# A nanobody interface on a cupin domain protein

The surface covered by this nanobody is made mostly of loops, with aromatic, proline and charged side chains lying close together. It belongs to a cupin domain-containing protein from Bacteroidota. All structures and changes in binding described here come from computation, and none has been measured.

Target sequence: MKNFIKGISLVLALSSLVMKAQDKENKENKENKNLSIKVNKEESKDYIPAVRLLNNPDGSCTFEKGKIPTLKHLNTTTFWMSNKTEDWEKNAHPAPRRQYVITLKGNIRFKVTDGSTFIIKPGTVLLAEDLKGKGHSWDMVRSKSWERLYIPIAENADDFFVSDKDSE

Starting nanobody: QVQLVESGGGLVQAGGSLRLSCAASGSISRIDIMGWYRQAPGKQRELVAAIFRSGYIRYADSVKGRFTLSRDNAKNTVYLQMNSLKPEDTAVYYCNVDVGGFYWGQGTQVTVSS

Predicted structure:
């Protein structure tokens, strides 16, 4: 009975020490994050390559090459992953909603109204905003599947996309 | 959780008409795409018609001019008016919605006899 009571007391003491260690670690992580923010501000901007699908004023589909700055917080409602495709998705269709599409695996050629194309593969983010008209089509190029994450962008949220035309 | 209720299928003679209905209910904030697919025995499921939130409608080539998709946004409902039906239109017709994920109806049988 005494040893069991001593065991309970020891566990409580260890829990207190773990909580103190966790608090210190959290504080150090917060300070490191603040310093990282200052360094990034001085180095200007780190970016991830991106392509935006959008509509011309006449409703046709086009694209812009650009980039997304790192360390920006994007608002979304929910996101999901898919490795399934439907045959109709390979024919021209508009984006169903404003969304990021993050490719985890695959090499996908997109085609817009004037017949011009671009490639989406891991390392380049797609921003789909061609909500009108006939939209875009796509096909797989030397890949058997397309694994991707769909991230809706809240209706009024900033997407932070920087067009290559505007960043110069 | 989204529920889809399909109705309007049945048996009809060639050249006849049917009107399919699909109502979506449940936890729905916004419907981005709504429409119909079909699957005949031994064939792959194929798109019949879909309406996007923007109002854009895509039809399969085989149904253009014969089928008309319409929607009632207040009821979260789409209607497929199927005219000039052919035996080749015989299939199970499935309602489909995209609400940030895809949901499928149970399917309704359409049979077109000659």
């Amino acid at each position: 009975m005494k040893n069991f009571i001593k065991g309970i007391s020891l566990v409580l003491a260890l829990s207190s020490l773990v909580m103190k260690a966790q608090d210190k670690e959290n504080k150090e992580n917060k300070e490191n994050k603040n310093l990282s923010i200052k360094v990034n501000k001085e180095e200007s901007k780190d970016y991830i390559p991106a392509v935006r699908l959008l509509n011309n004023p006449d409703g046709s589909c086009t694209f812009e090459k650009g980039k997304i700055p790192t360390l920006k917080h994007l608002n979304t409602t929910t996101f999901w992953m898919s490795n399934k495709t439907e045959d109709w998705e390979k024919n021209a269709h508009p984006a169903p909603r404003r969304q990021y599409v993050i490719t985890l695996k695959g090499n996908i050629r997109f085609k817009v109204t004037d017949g011009s194309t671009f490639i989406i593969k891991p390392g380049t983010v797609l921003l789909a905003e061609d909500l009108k008209g006939k939209g875009h089509s796509w096909d797989m190029v030397r890949s058997k599947s397309w694994e991707r994450l769909y991230i809706p962008i809240a209706e009024n949220a900033d997407d932070f996309f920087v067009s290559d035309k505007d960043s110069e | 959780q989204v529920q889809l209720v399909e109705s309007g299928g049945g048996l009809v003679q060639a050249g006849g008409s049917l009107r399919l209905s699909c109502a979506a209910s449940g936890s729905i904030s916004r419907i981005d795409i709504m429409g119909w697919y079909r699957q005949a025995p031994g064939k792959q499921r194929e798109l019949v018609a879909a309406i996007f939130r923007s109002g854009y409608i895509r039809y399969a080539d085989s149904v253009k001019g014969r089928f008309t998709l319409s929607r009632d946004n207040a009821k979260n409902t789409v209607y497929l008016q199927m005219n000039s039906l052919k035996p080749e239109d015989t299939a199970v017709y499935y309602c489909n919605v995209d609400v940030g994920g895809f949901y499928w109806g149970q399917g309704t049988q359409v049979t077109v006899s000659s």

Residues are numbered sequentially along each chain, without an antibody numbering scheme. At the outset, the binder's CDR1 lies over the target's Pro96 and Arg97, CDR2 spreads across Trp88, Pro94 and the loop from Leu131 to Lys134, and CDR3 approaches Trp80 and Arg97.

## The CDR3 edge and the CDR2 face

The first design carries G100L in CDR3, where the glycine only grazes the target's Trp80 and Arg97. Predicted binding is improved. The leucine rests against Thr78, Trp80 and Pro152 of the target, probably covering a largely nonpolar patch that glycine, lacking a side chain, leaves open. G100L is carried forward.

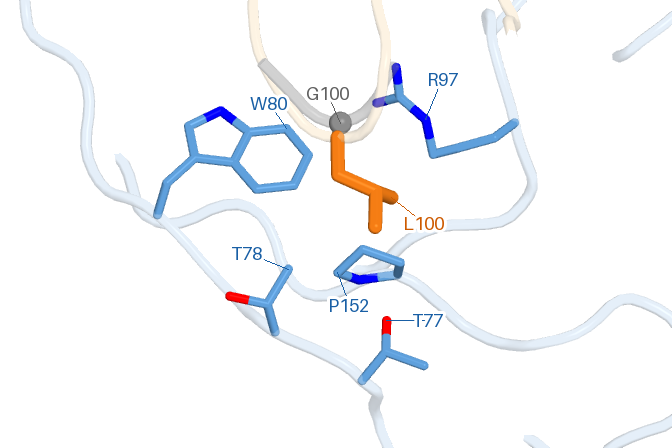
G100L beside the target's Thr78, Trp80 and Pro152, with the old side chain in gray, the new one in orange and target residues in blue. Throughout, dashed lines are the polar contacts of just the one model drawn; a bond that most other predictions lack is treated as absent in the text.

Y56F and R58Y come together in CDR2. The binder's Tyr56 lies against the target's Pro94, Gly133 and Lys134, while Arg58 touches and hydrogen-bonds to Asn91. The modelled interaction gets much stronger. Phe56 now meets His93, Pro94 and Lys134, and Tyr58 lies against Trp88 and Asn91. In the binder's framework, Tyr37 leaves Trp88 to hydrogen-bond with Glu86, and Arg45 loses its salt bridge to that glutamate. Aromatic faces plausibly suit this ring-rich surface, although the gain cannot be assigned to either mutation alone. Both are kept in the best design so far.

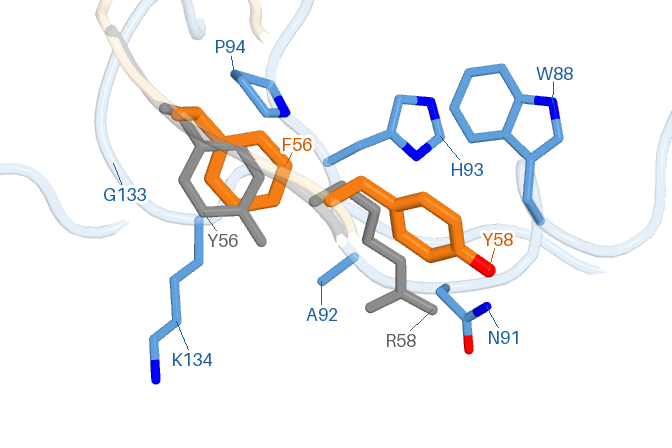
Y56F and R58Y with the target's Trp88, Asn91, His93, Pro94 and Lys134.

## Around Pro94, Pro96 and Arg97

D32N alters a CDR1 aspartate that sits against the target's Pro96 and Arg97 and forms a salt bridge with the arginine. Predicted binding is reduced, and the mutation is dropped. Asparagine still touches both residues but makes no salt bridge. Since the two side chains are nearly the same shape, the missing charge is the likely cause.

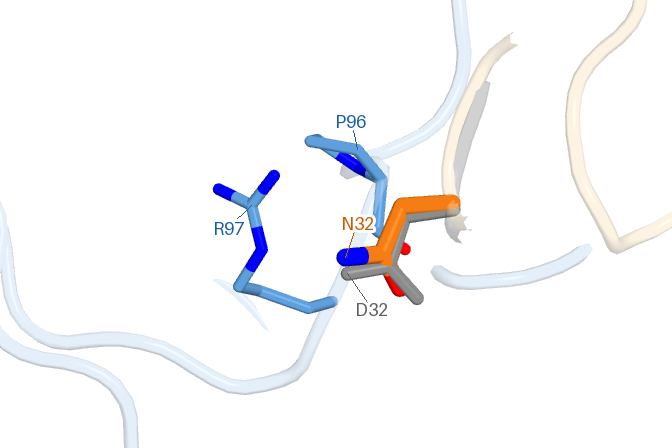
D32N with the target's Pro96 and Arg97.

The next design combines S54D and F56I. The binder's Ser54 brushes the target's Pro94, Leu131 and Lys132, and Phe56 contacts His93, Pro94 and Lys134. Here the modelled interaction gets much weaker, so neither is retained. Asp54 makes only glancing contact, with no salt bridge to Lys132, while Ile56 lies toward Lys132 and Gly133, away from the histidine and proline. The binder's Tyr37 trades its hydrogen bond to Glu86 for contact with Trp88. A branched side chain may be a poor substitute for the flat ring, but the aspartate could also contribute.

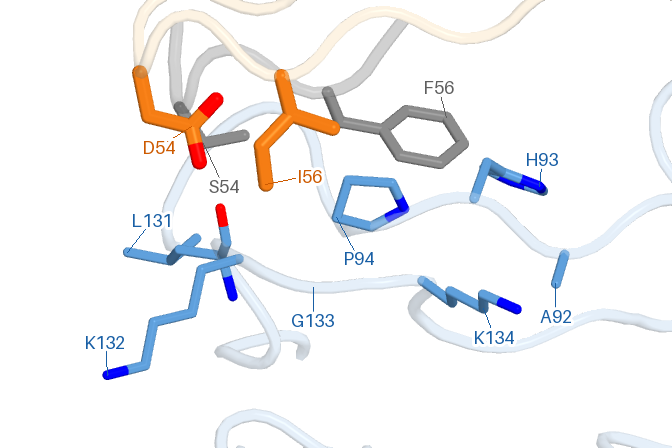
S54D and F56I with the target's His93, Pro94 and Leu131 to Lys134.

F56I is also paired with F52Y, at a CDR2 phenylalanine that reaches the target's Trp88, His93, Pro94 and Pro96. Again predicted binding is greatly reduced. Tyr52 keeps only the prolines, and Ile56 rests on Gly133. The binder's Tyr58 also loses Trp88, and Tyr37 its hydrogen bond to Glu86. The recurring loss casts suspicion on isoleucine at 56 without isolating it, since the added hydroxyl at 52 may disturb the fit too. The pair is discarded.

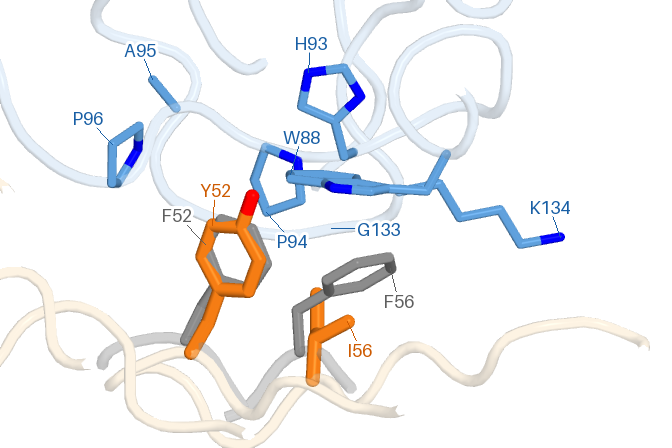
F52Y and F56I with the target's Trp88, His93, Pro94, Pro96 and Gly133.

D32G removes the binder side chain that touches the target's Pro96 and pairs with Arg97. The modelled interaction becomes far weaker, and Asp32 stays. Glycine scarcely reaches either residue. The penalty exceeds that of asparagine, suggesting that aspartate supplies close contact as well as charge, though glycine may also loosen the loop.

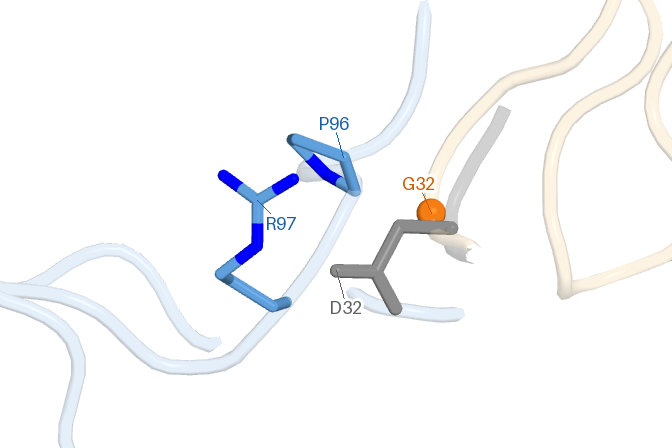
D32G with the target's Pro96 and Arg97.

## The flanks near Glu155 and Thr78

R30N replaces a CDR1 arginine that, in the best design so far, forms a salt bridge with the target's Glu155. Predicted binding is essentially unchanged. Asn30 makes no lasting contact, so the bridge seems to be worth little, perhaps because it is exposed to water or because the binder's Arg53 also pairs with Glu155. The arginine remains.

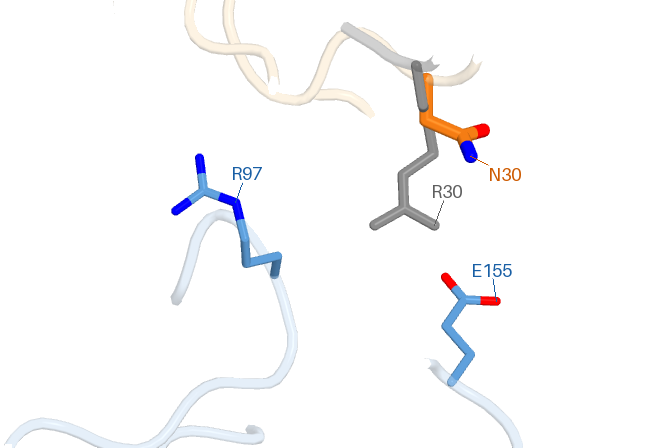
R30N with the target's Arg97 and Glu155.

In CDR3, G101F puts a ring where glycine only skims the target's Trp80. The modelled interaction gets stronger, and the mutation is adopted. Phe101 leans on the target's Thr78, while the binder's Phe102 gains contact with Trp80 and Ser54 with Lys132. The benefit may come both from covering more surface and from settling the neighboring ring into place.

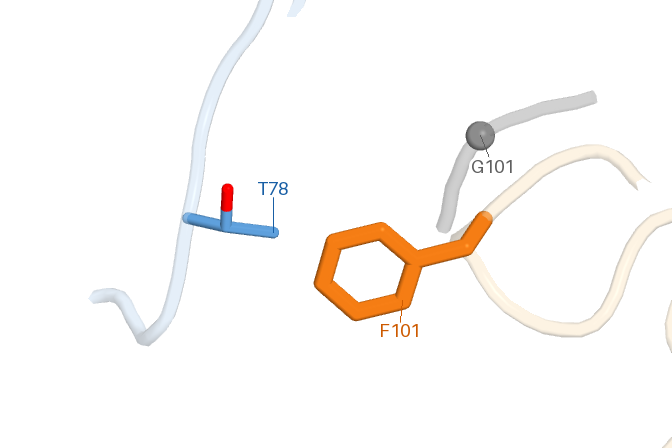
G101F with the target's Thr78.

## The proline loop and its charged neighbors

D32T and F52Y are introduced together. The binder's Asp32 contacts the target's Pro96 and bridges to Arg97, while Phe52 now touches Trp88, Pro94 and Pro96. Predicted binding is sharply reduced, and both are set aside. Thr32 keeps Pro96 but offers Arg97 a hydrogen bond in place of the salt bridge. Tyr52 again misses Trp88, and Ser54 loses Lys132. The result fits a need for negative charge at 32, but the tyrosine's share cannot be separated.

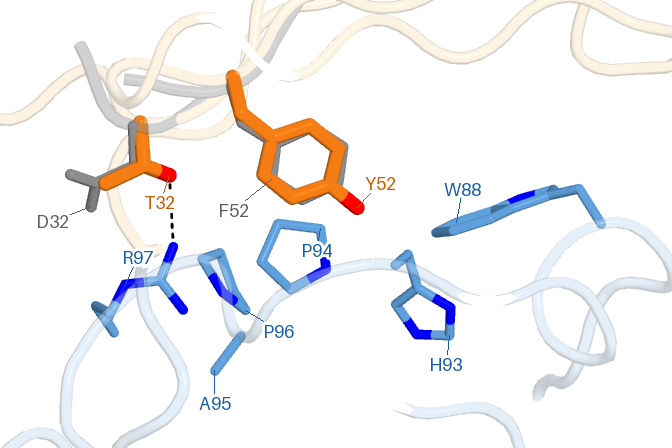
D32T and F52Y with the target's Trp88, Pro94, Pro96 and Arg97.

F52R and R53K change adjacent CDR2 residues: the ring lying against the target's Trp88 and prolines, and the arginine paired with Glu155. The modelled interaction is much weaker, and the design goes no further. The variant cannot be placed reliably on the target, so its contacts are unknown. Putting a charge on a mostly nonpolar surface is a plausible cause, although the lysine's effect is unresolved.

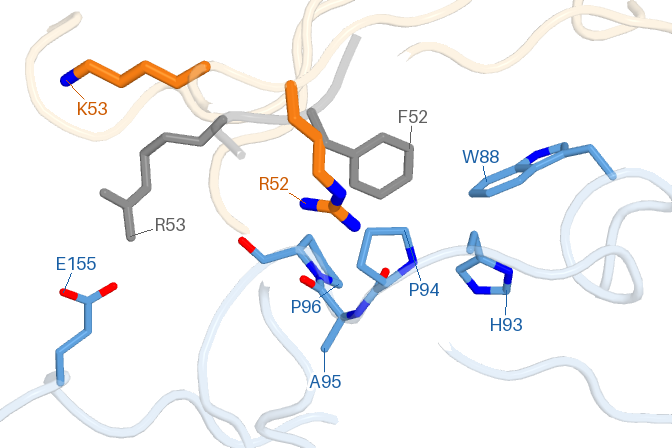
F52R and R53K laid onto the earlier design's pose, with the target's Trp88, Pro94, Pro96 and Glu155.

D98E lengthens the CDR3 aspartate that also forms a salt bridge with the target's Arg97. Predicted binding falls steeply, so Asp98 is kept. Glutamate preserves the bridge, and the only contact lost is between the binder's Phe102 and Trp80. The contacts do not explain so large a drop, though the extra methylene might strain the loop.

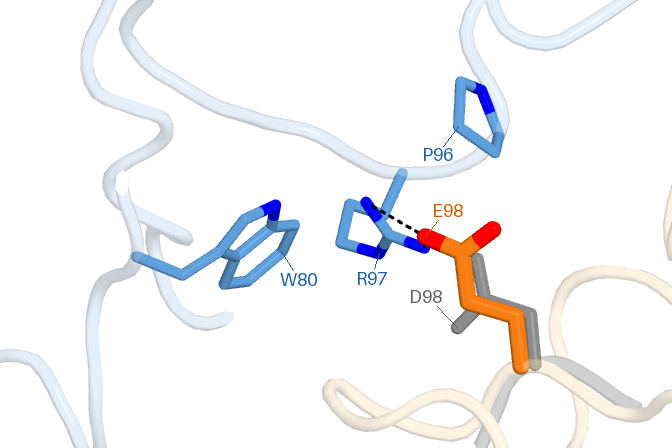
D98E with the target's Trp80, Pro96 and Arg97.

## Contacts from Trp80 across to Glu155

F102M exchanges the CDR3 ring resting on the target's Trp80 for a flexible side chain. The modelled interaction stays about the same. Met102 finds no stable contact, which suggests that this ring contributes little and is unlikely to account for the effects of G101F or D98E. The best design so far keeps Phe102.

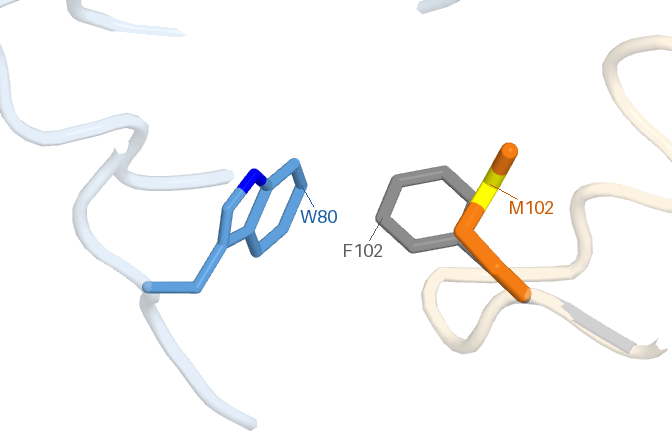
F102M with the target's Trp80.

F52W enlarges the binder's ring against the target's Trp88, Pro94 and Pro96. There is no clear change in predicted binding, and Phe52 stays. Tryptophan preserves those contacts, adds His93 and hydrogen-bonds to the backbone of Pro94, while the binder's Ser54 loses Lys132. The site evidently has room for a larger aromatic, but the added contacts bring no net gain.

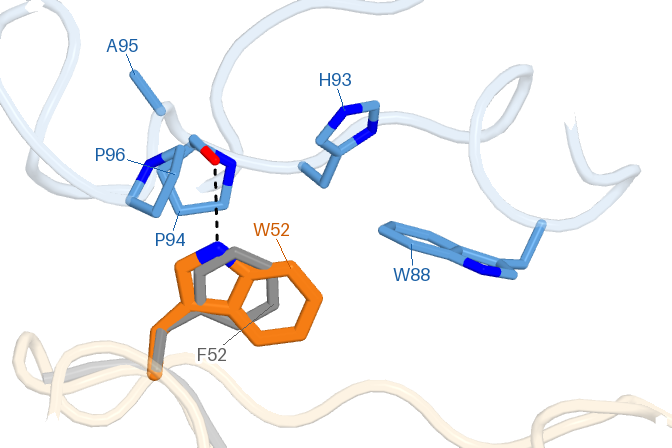
F52W with the target's Trp88, His93, Pro94 and Pro96.

R30S is combined with F101G, replacing the binder residues that meet the target's Glu155 and Thr78, respectively. The modelled interaction gets weaker, and neither is carried forward. Ser30 has no persistent partner, Gly101 only grazes Trp80, and the contacts that Phe102 and Ser54 gained with G101F disappear. Because R30N is neutral and G101F helps on its own, the return to glycine is the likelier cause.

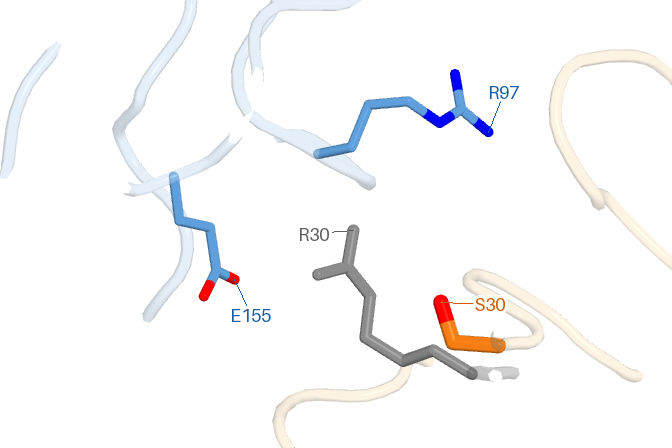
R30S with the target's Arg97 and Glu155.

D98L substitutes a nonpolar side chain for the CDR3 aspartate paired with the target's Arg97. Predicted binding is greatly reduced, and the mutation is rejected. Leu98 hardly reaches Pro96 or Arg97, and the disruption spreads: the binder's Asp32 loses close packing with Arg97, Leu100 with Trp80, and Ser54 with Lys132. Together with D98E, this suggests that the position needs both negative charge and short reach.

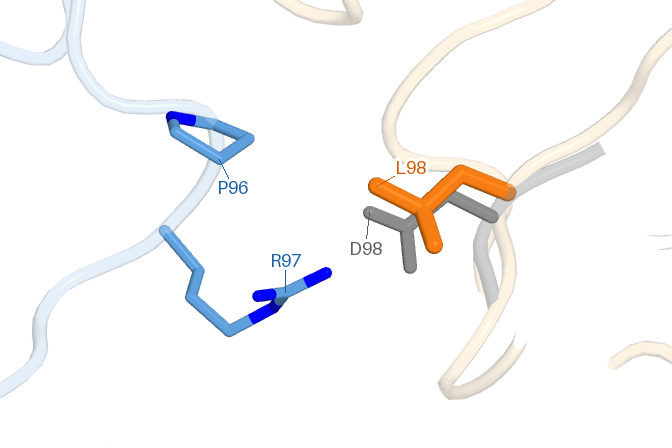
D98L with the target's Pro96 and Arg97.

## The assembled interface

The best design overall carries Y56F, R58Y, G100L and G101F. Its predicted binding is much improved over the start, and its interface is modelled with confidence.

Final nanobody: QVQLVESGGGLVQAGGSLRLSCAASGSISRIDIMGWYRQAPGKQRELVAAIFRSGFIYYADSVKGRFTLSRDNAKNTVYLQMNSLKPEDTAVYYCNVDVLFFYWGQGTQVTVSS

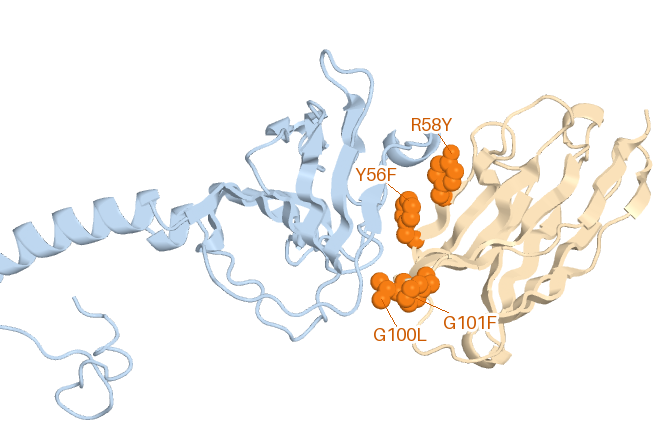
The whole final complex, with the target in pale blue, the binder in pale orange and side chains that differ from the start as orange spheres.

The predictions favor a binder that meets the target's Arg97 with aspartates at 32 and 98 and covers the surrounding surface with nonpolar and aromatic groups. In CDR3, leucine at 100 and phenylalanine at 101 are preferred to glycine over the patch formed by the target's Thr78, Trp80 and Pro152. In CDR2, phenylalanine or tryptophan at 52, with Phe56 and Tyr58 as a pair, suits the target's stretch from Trp88 to Pro96. Binder positions 30 and 102 appear more tolerant.

The changes to avoid are neutralizing either aspartate and lengthening the one at 98. Isoleucine at 56, tyrosine or arginine at 52, lysine at 53 and aspartate at 54 also warrant caution, although each is disfavored only in combination with another mutation.